The target is a carrier domain-containing protein from Calothrix, possibly just one domain of it.

Target sequence: MNNLKTMNTIKTIFSDLGIPNNLLHKDNFLRKDLQLDSTETVEVALALKRQLGINMKLETSYDITLGQLCELVETSMLENIKNSS

Starting nanobody (VHH), numbered sequentially along the chain: QVQLVESGGGLVQAGDSLTLSCAASGRTSSISTMGWFRQHPGKEREFVASIKLNSIRIYYADSVKGRFTISRDDVKNMVYLQMNSLKPEDTAVYYCAAKGPGFYPWREEAYDYWGQGTQVTVSS

Predicted structure:
């Protein structure tokens, strides 16, 4: 499985954007714990599109954890591969 | 407009501690992050530390990690840099800076507001 590889990629994206590594735990919520503001949320979605080729809606009414984001990213990447073939 | 005023610089000996202060005034509601940069003689400004206001997001340059602590006082609209175990290579003009929402607390160009700077000189 690629879950560890995907999680490491996401952590690198977040770290490059300015989130300290000590906050990058799978159980931490993007809004509550990482305290992403609305501008930062858009920037994360753009970084995911640029680096992984996925379109992710992160401006929802629901907060999610970093681990849940990883699952959504994995699902979206699998759908892109399936649609491209 | 936002105005930033630094204070607390001075001449100290290696191993000493010093606390810098930065007072913010004006339209401070637009500020999301405050930070410290420093400029060594003849060099470009470099990132030291930042704190995102009303949050726990704090970042340090590797060269100061473990020695410097950034903090804030929401009542006084103040940001502080506690500098411990000072070395001669910490000698620089220290600038307070502020930016709005978004990432990149280490990028000088992301900061819209700057103080005039305060000199810190660390003698051996």
């Amino acid at each position: 499985m690629n879950n560890l590889k995907t999680m490491n990629t996401i952590k690198t994206i977040f770290s490059d954007l300015g989130i300290p590594n000590n906050l990058l735990h799978k159980d931490n919520f993007l809004r509550k714990d990482l305290q992403l503001d609305s501008t930062e949320t858009v920037e994360v979605a753009l970084a995911l599109k640029r680096q992984l080729g996925i379109n992710m809606k992160l401006e929802t009414s629901y907060d999610i954890t970093l681990g849940q984001l990883c699952e959504l990213v994995e699902t979206s990447m699998l759908e892109n591969i399936k649609n491209s073939s | 407009q936002v105005q930033l005023v630094e204070s607390g610089g001075g001449l100290v000996q290696a191993g000493d501690s010093l606390t810098l202060s930065c007072a913010a005034s004006g339209r401070t509601s637009s500020i999301s992050t405050m930070g410290w940069f420093r400029q060594h003689p003849g060099k470009e400004r470099e990132f030291v530390a930042s704190i995102k206001l009303n949050s726990i997001r704090i970042y340090y340059a590797d060269s100061v990690k473990g020695r410097f602590t950034i903090s804030r006082d929401d009542v006084k609209n103040m940001v502080y840099l506690q500098m411990n175990s000072l070395k001669p290579e910490d000698t620089a003009v220290y600038y307070c800076a502020a930016k709005g929402p978004g990432f990149y607390p280490w990028r000088e160009e992301a900061y819209d507001y700057w103080g005039q700077g305060t000199q810190v000189t660390v003698s051996s």

All structures and effects on binding described here come from computer prediction, not from experiment.

Problem: How does the starting binder fare with I56Y+R57W+Y59N in CDR2 and G102Y in CDR3?

Solution: The variant ranks about level with the start, which the model cannot place reliably on the target. W57 lies against target I19, P20, L23, L34 and L36, and N59 hydrogen-bonds to the backbone of target G18. Y102 touches G18 and bonds through its backbone to target E40, while Y56 finds no lasting partner. These plausible contacts bring no clear gain, and the start is kept.

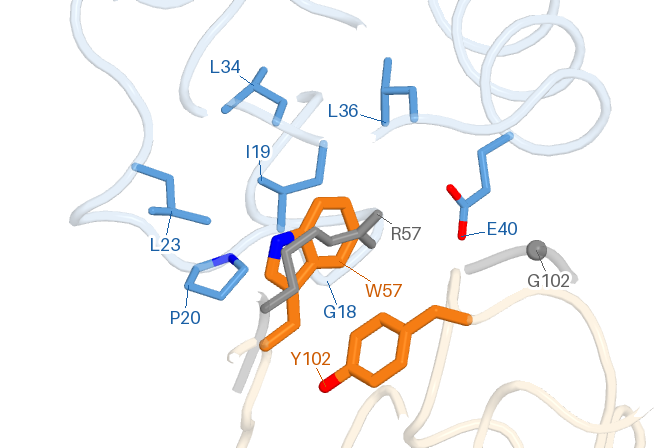
R57W and G102Y near target G18, I19, L34 and E40, with old side chains gray, new ones orange and target residues blue. Dashes in these pictures mark polar contacts in a single prediction; the text goes by what most predictions agree on, which may be fewer bonds.

Problem: What happens when the start receives S32Q+I56T+Y59L+G102N, spanning all three CDRs?

Solution: This variant ranks far higher and becomes the best design so far. In a now credible complex, N102 rests against target E40 and E43, hydrogen-bonding to E43 through both side chain and backbone. T56 hydrogen-bonds to target Q35, L59 covers target G18, and Q32 grazes target D37 and T39. Neutral hydrogen-bond donors plausibly suit this acidic surface, but no single replacement can be credited.

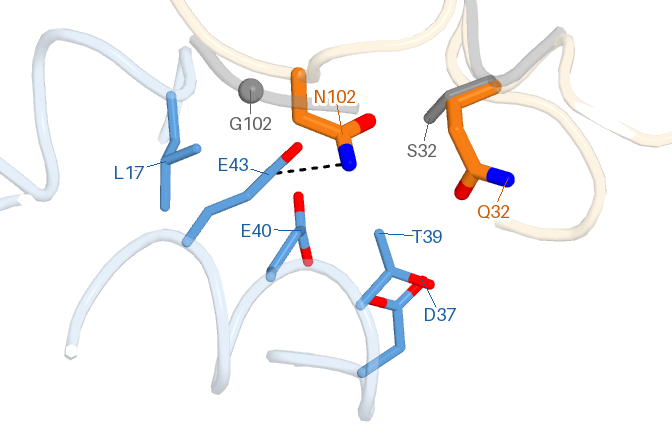
G102N and S32Q near target D37, T39, E40 and E43, with the old binder laid onto the new pose.

Problem: What does A110L, in CDR3, do to the best design so far?

Solution: It is computed to be strongly unfavorable and is dropped. A110 has no persistent contact with the target, yet with leucine the placement becomes uncertain. Contacts do not explain this; the larger side chain may disturb the loop's shape.

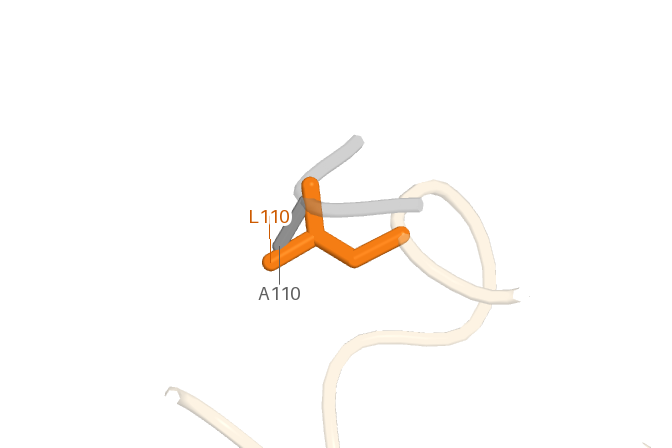
A110L, with no target residue near enough to draw.

Problem: How does the CDR3 replacement Y104S compare?

Solution: It ranks far lower, so tyrosine stays. Y104 leans on target D16 and hydrogen-bonds to it, both backbone to backbone and through its side chain. Serine keeps those bonds and adds another from its backbone, but loses the ring's close contact. A salt bridge from binder K52 to target E40 also disappears. Hydrogen bonds alone seem unable to stand in for the ring.

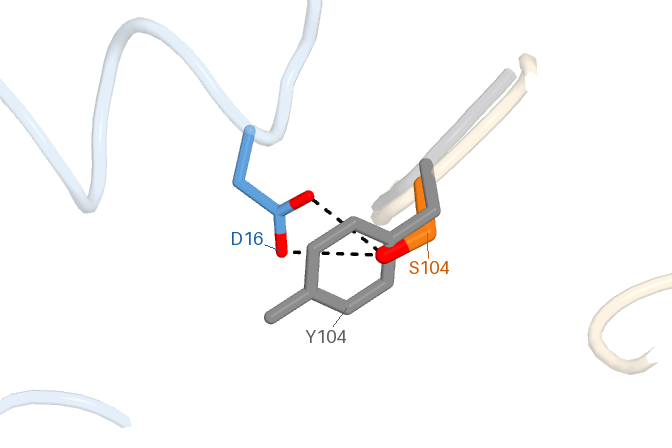
Y104S beside target D16.

Problem: What is the effect of T33I in CDR1?

Solution: The replacement is computed to be favorable and joins the best design so far. Neither threonine nor isoleucine holds a contact with the target, so the interface offers no direct explanation. A nonpolar side chain of similar branched shape might support the binding loops better.

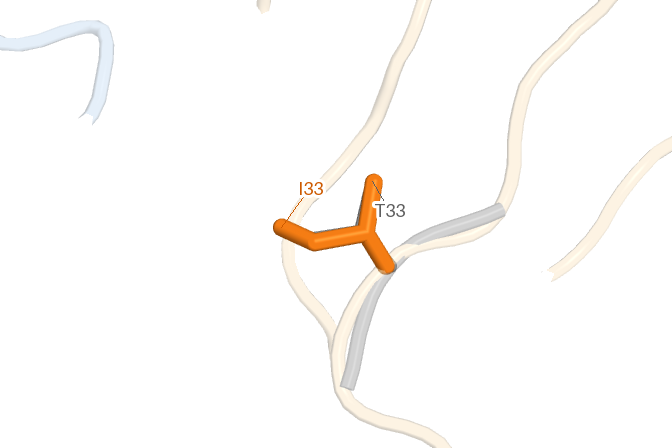
T33I, with no target residue within drawing range.

Problem: How does the same position respond to I33Y?

Solution: The variant ranks much lower, and I33 is retained. Isoleucine has no regular partner on the target, but tyrosine leaves the whole complex in doubt. Its long ring may crowd a space that fits a compact side chain.

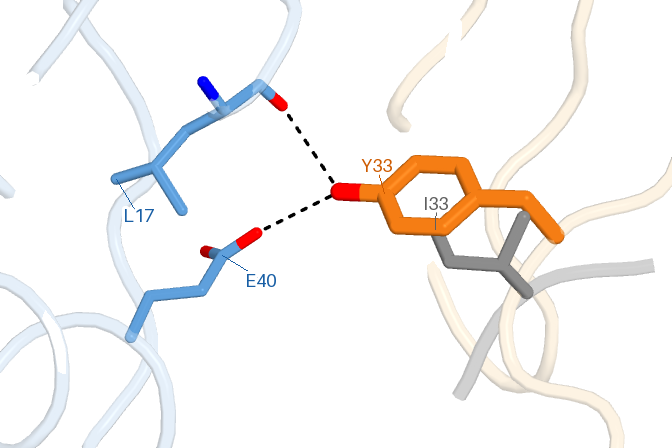
I33Y near target L17 and E40.

Problem: What follows from T56Q+L59I in CDR2 together with N102Y+W106Q in CDR3?

Solution: The set is computed to be highly unfavorable and is discarded. It alters four contacting residues: T56 at target Q35, L59 at G18, N102 at E40 and E43, and W106, whose ring lies against D16. No dependable arrangement emerges, and the loss cannot be assigned to any one replacement.

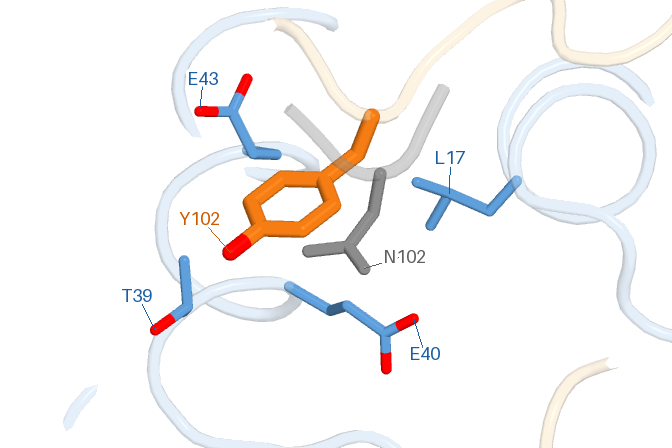
N102Y among target L17, T39, E40 and E43.

Problem: Where does F103L, in CDR3, rank?

Solution: It ranks far lower and is not kept. F103 nestles among target I13, D16, L17, E43 and A47, a helical patch with several nonpolar side chains. With leucine, the model no longer settles on a binding mode. Leucine is hydrophobic too, but probably cannot fill the site as a flat ring does.

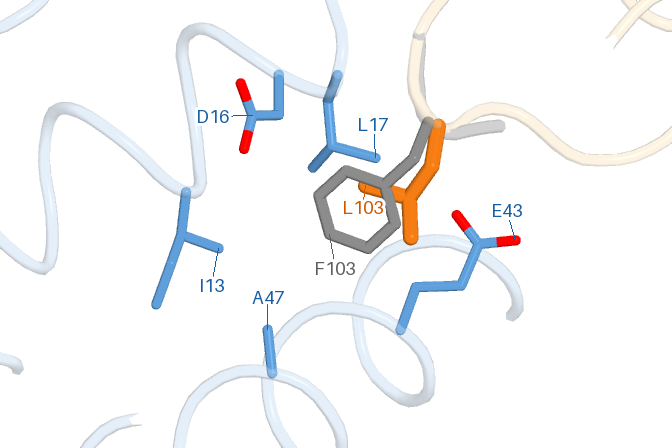
F103L among target I13, D16, L17, E43 and A47.

Problem: What does N102F do next door?

Solution: The result is computed to be very unfavorable, so asparagine remains. N102 fits against target E40 and E43 and offers its amide to E43. Phenylalanine has no side-chain donor and brings a bulky nonpolar ring to these acids, which may be why its placement is unreliable.

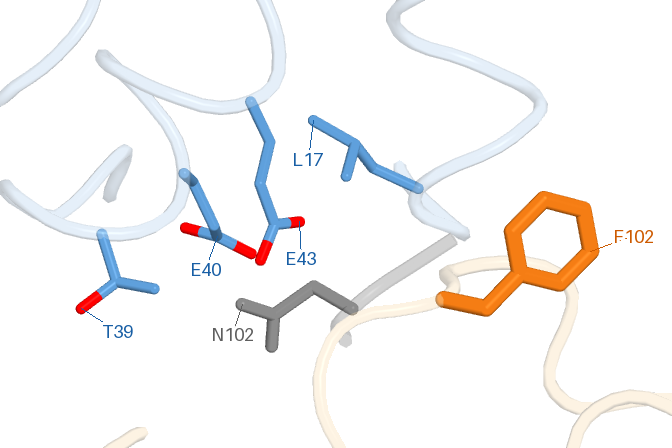
N102F near target T39, E40 and E43, with the variant laid onto the earlier design's pose.

Problem: How does R57I fare in CDR2?

Solution: It ranks far below the best design so far, which keeps R57. Arginine lies along target G18 and I19, hydrogen-bonds to the backbone of L34 and Q35, and forms a salt bridge with E40. Isoleucine lacks the reach, the donors and the charge, a likely reason that no convincing complex is predicted.

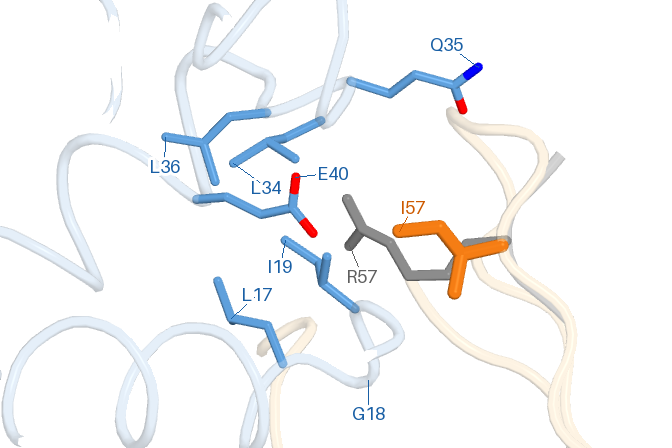
R57I near target G18, I19, L34, Q35 and E40, with the variant laid onto the earlier design's pose.

Problem: What comes of N102D?

Solution: The replacement is computed to be strongly unfavorable and is set aside. Aspartate is nearly the same shape as asparagine, but trades the amide that donates to target E43 for a negative charge. The binder's position becomes uncertain, consistent with a lost bond and repulsion from target E40 and E43.

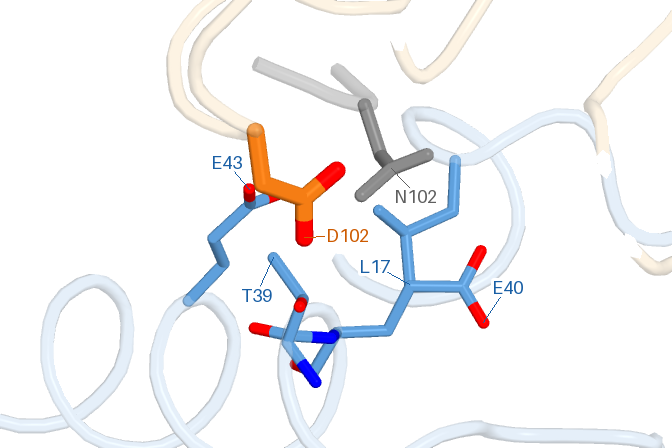
N102D near target T39, E40 and E43, overlaid on the earlier design's pose.

Problem: How does the design respond to F103W?

Solution: It ranks much lower, and F103 stays. Tryptophan preserves aromatic character, yet the model cannot dock the variant with confidence. The space that phenylalanine occupies between target I13, L17 and A47 may be too tight for a double ring.

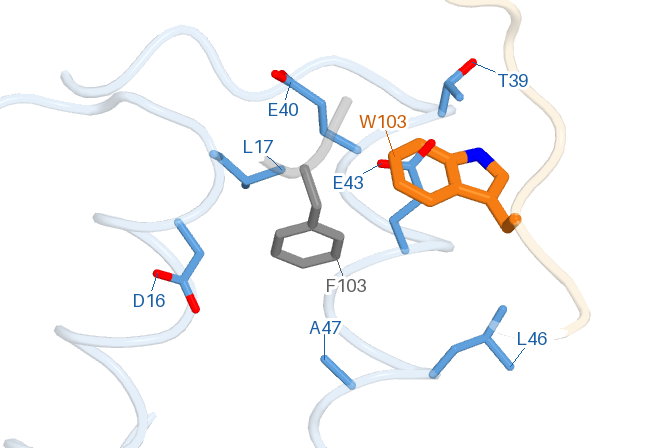
F103W near target D16, L17, E43, L46 and A47, overlaid on the earlier design's pose.

Problem: What is the outcome of N102K?

Solution: Lysine is computed to be highly unfavorable and is not adopted. A positive charge looks suited to target E40 and E43, but asparagine's close contacts give way to an unresolved complex. The position seems to need a donor of the right length and geometry more than an opposite charge.

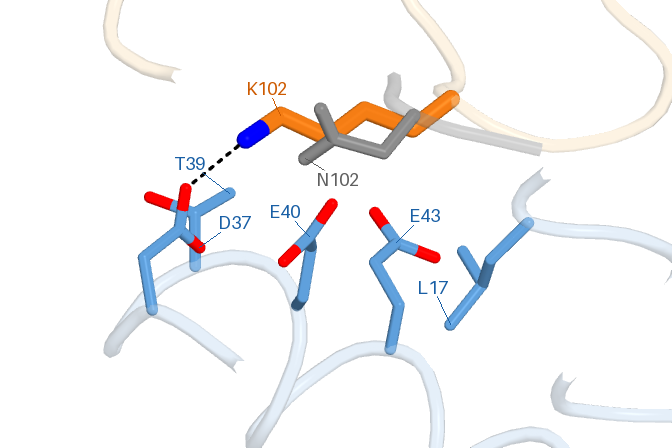
N102K near target D37, T39, E40 and E43.

Problem: What does P101A change in CDR3?

Solution: The variant ranks higher and becomes the best design so far. Alanine, like proline, only brushes target E43, and the differences appear elsewhere. Binder Q32 now rests on target T39 and hydrogen-bonds to it, and binder N102 also bonds to T39. The salt bridge from binder K52 to target E40 is lost, so it appears dispensable. Removing proline's rigid ring may let the loop settle closer to T39.

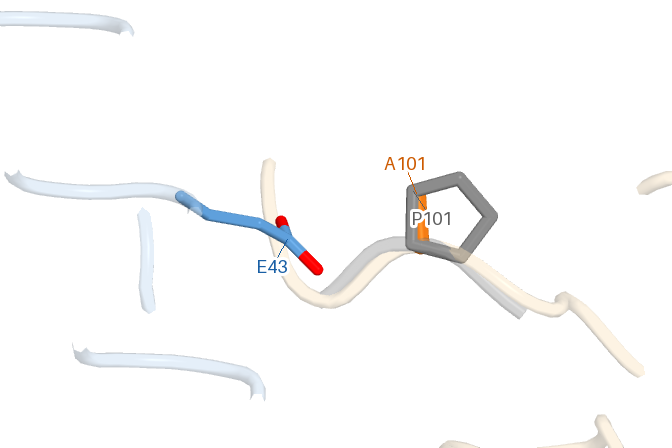
P101A beside target E43.

Problem: With A101 in place, how does N102T compare?

Solution: It ranks far lower, leaving N102 in place. Threonine keeps the contacts with target E40 and E43, including both hydrogen bonds to E43. However, the bonds to target T39 from this position and from binder Q32 vanish. Asparagine's longer amide seems better able to serve T39 and E43 together.

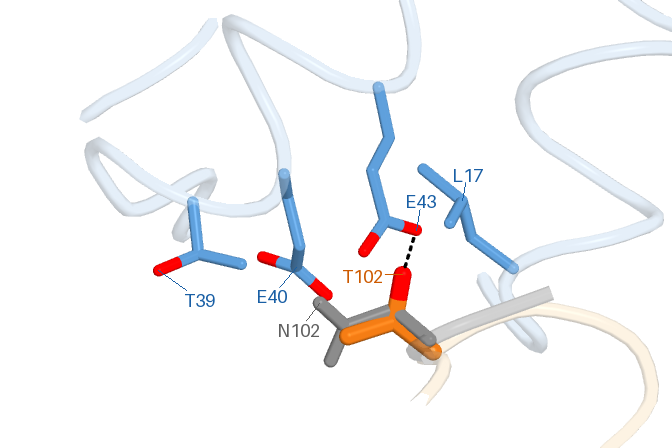
N102T near target T39, E40 and E43.

Problem: What effect does F103V have?

Solution: It is computed to be very unfavorable and is dropped. Valine still touches target D16 and L17 but no longer reaches I13, E43 or A47, and binder L59 loses its contact with target G18. The small side chain probably leaves much of the site empty.

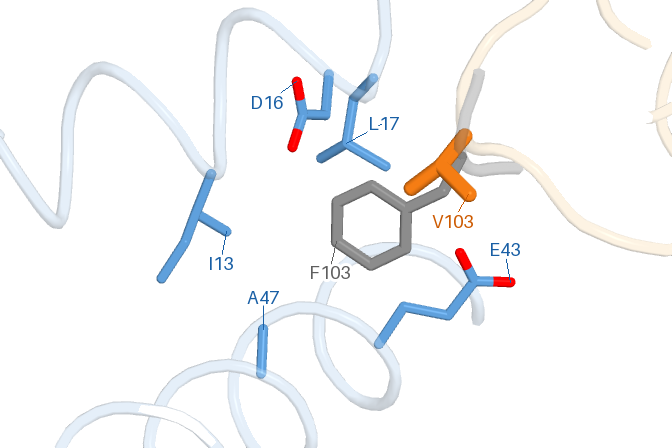
F103V among target I13, D16, L17, E43 and A47.

Problem: How does Y104S fare now that the binder carries I33 and A101?

Solution: The variant ranks lower, though by less than before, and Y104 is kept. Serine preserves the backbone and side-chain hydrogen bonds to target D16 but again lacks the ring's contact. Binder R57 also loses its bond to the backbone of target Q35. Both comparisons suggest that the ring itself contributes.

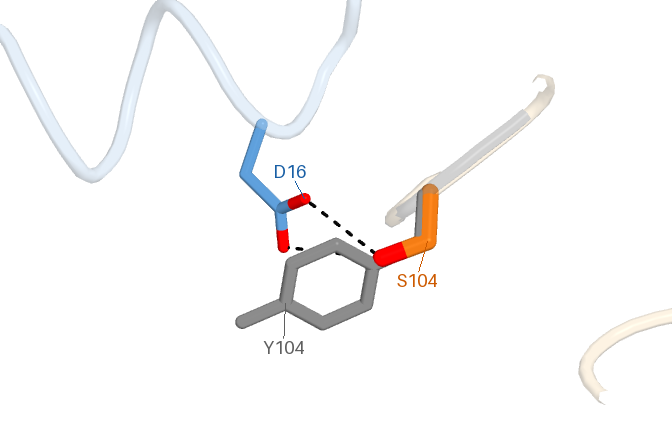
Y104S next to target D16.

Problem: What happens with L59G in CDR2?

Solution: It is computed to be roughly neutral, and the best design so far keeps L59. Leucine covers target G18, whereas glycine makes no lasting contact. Since the whole side chain can go at little cost, that contact probably contributes little.

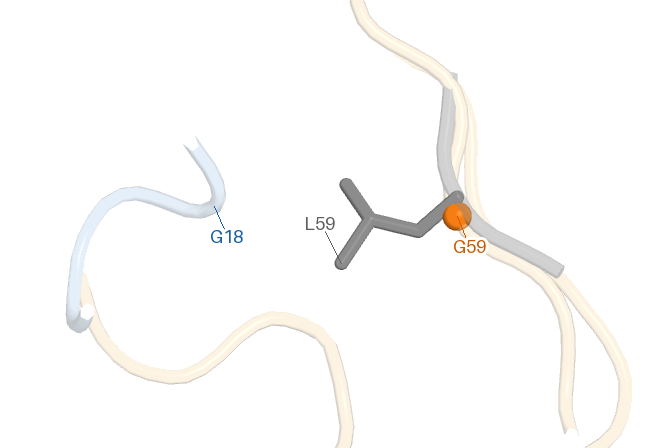
L59G beside target G18.

Problem: How does F103I compare with the best design so far?

Solution: It ranks far lower and is not carried forward. Phenylalanine's contacts with target I13, D16, L17, E43 and A47 give way to a complex the model cannot place securely. As with leucine and valine, a branched aliphatic side chain seems a poor match for the space the ring fills.

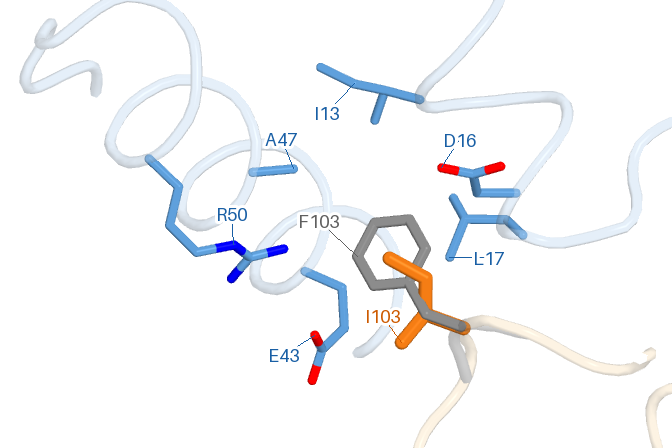
F103I among target I13, D16, L17, E43, A47 and R50.

The best design overall carries S32Q+T33I+I56T+Y59L+P101A+G102N. It ranks far higher than the start, and its interface is predicted with confidence.

Final sequence: QVQLVESGGGLVQAGDSLTLSCAASGRTSSIQIMGWFRQHPGKEREFVASIKLNSTRILYADSVKGRFTISRDDVKNMVYLQMNSLKPEDTAVYYCAAKGANFYPWREEAYDYWGQGTQVTVSS

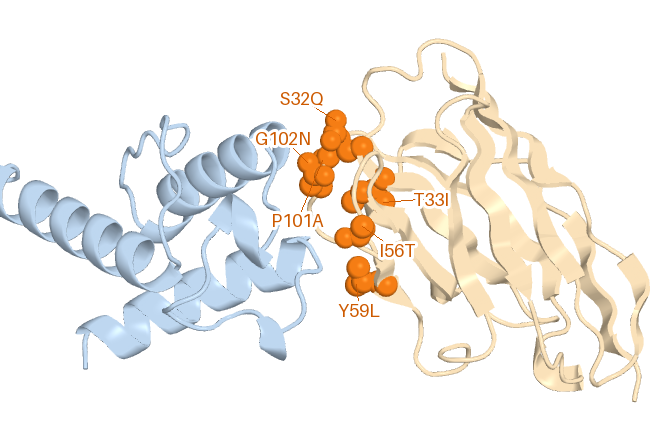
The whole final complex, with the target pale blue, the binder pale orange and side chains that differ from the start as orange spheres.

Against this target, the predictions favor a CDR3 that pairs an aromatic anchor with a short, neutral hydrogen-bond donor. Binder position 103 prefers phenylalanine among target I13, L17 and A47, over both aliphatic side chains and tryptophan. Position 102 prefers asparagine, linking target T39 and E43, over threonine, phenylalanine or either charge tried. Position 104 does better with a tyrosine ring against target D16 than with serine's hydrogen bonds alone. Binder P105 and W106 extend this surface over target L17 and D16, though neither is tested by itself.

In CDR2, the predictions favor arginine at 57, reaching both target E40 and the backbone of L34 and Q35. Further polar contacts, whose separate worth is unknown, run from binder K52 to target D37, T56 to Q35 and Q32 to T39, while position 59 appears tolerant. Residues with little or no target contact also matter, with isoleucine favored at 33 and alanine at 101. The changes to avoid are added bulk at 33 or 110, loss of the long basic side chain at 57, removal of the ring at 104, and any of the tested departures from N102 and F103.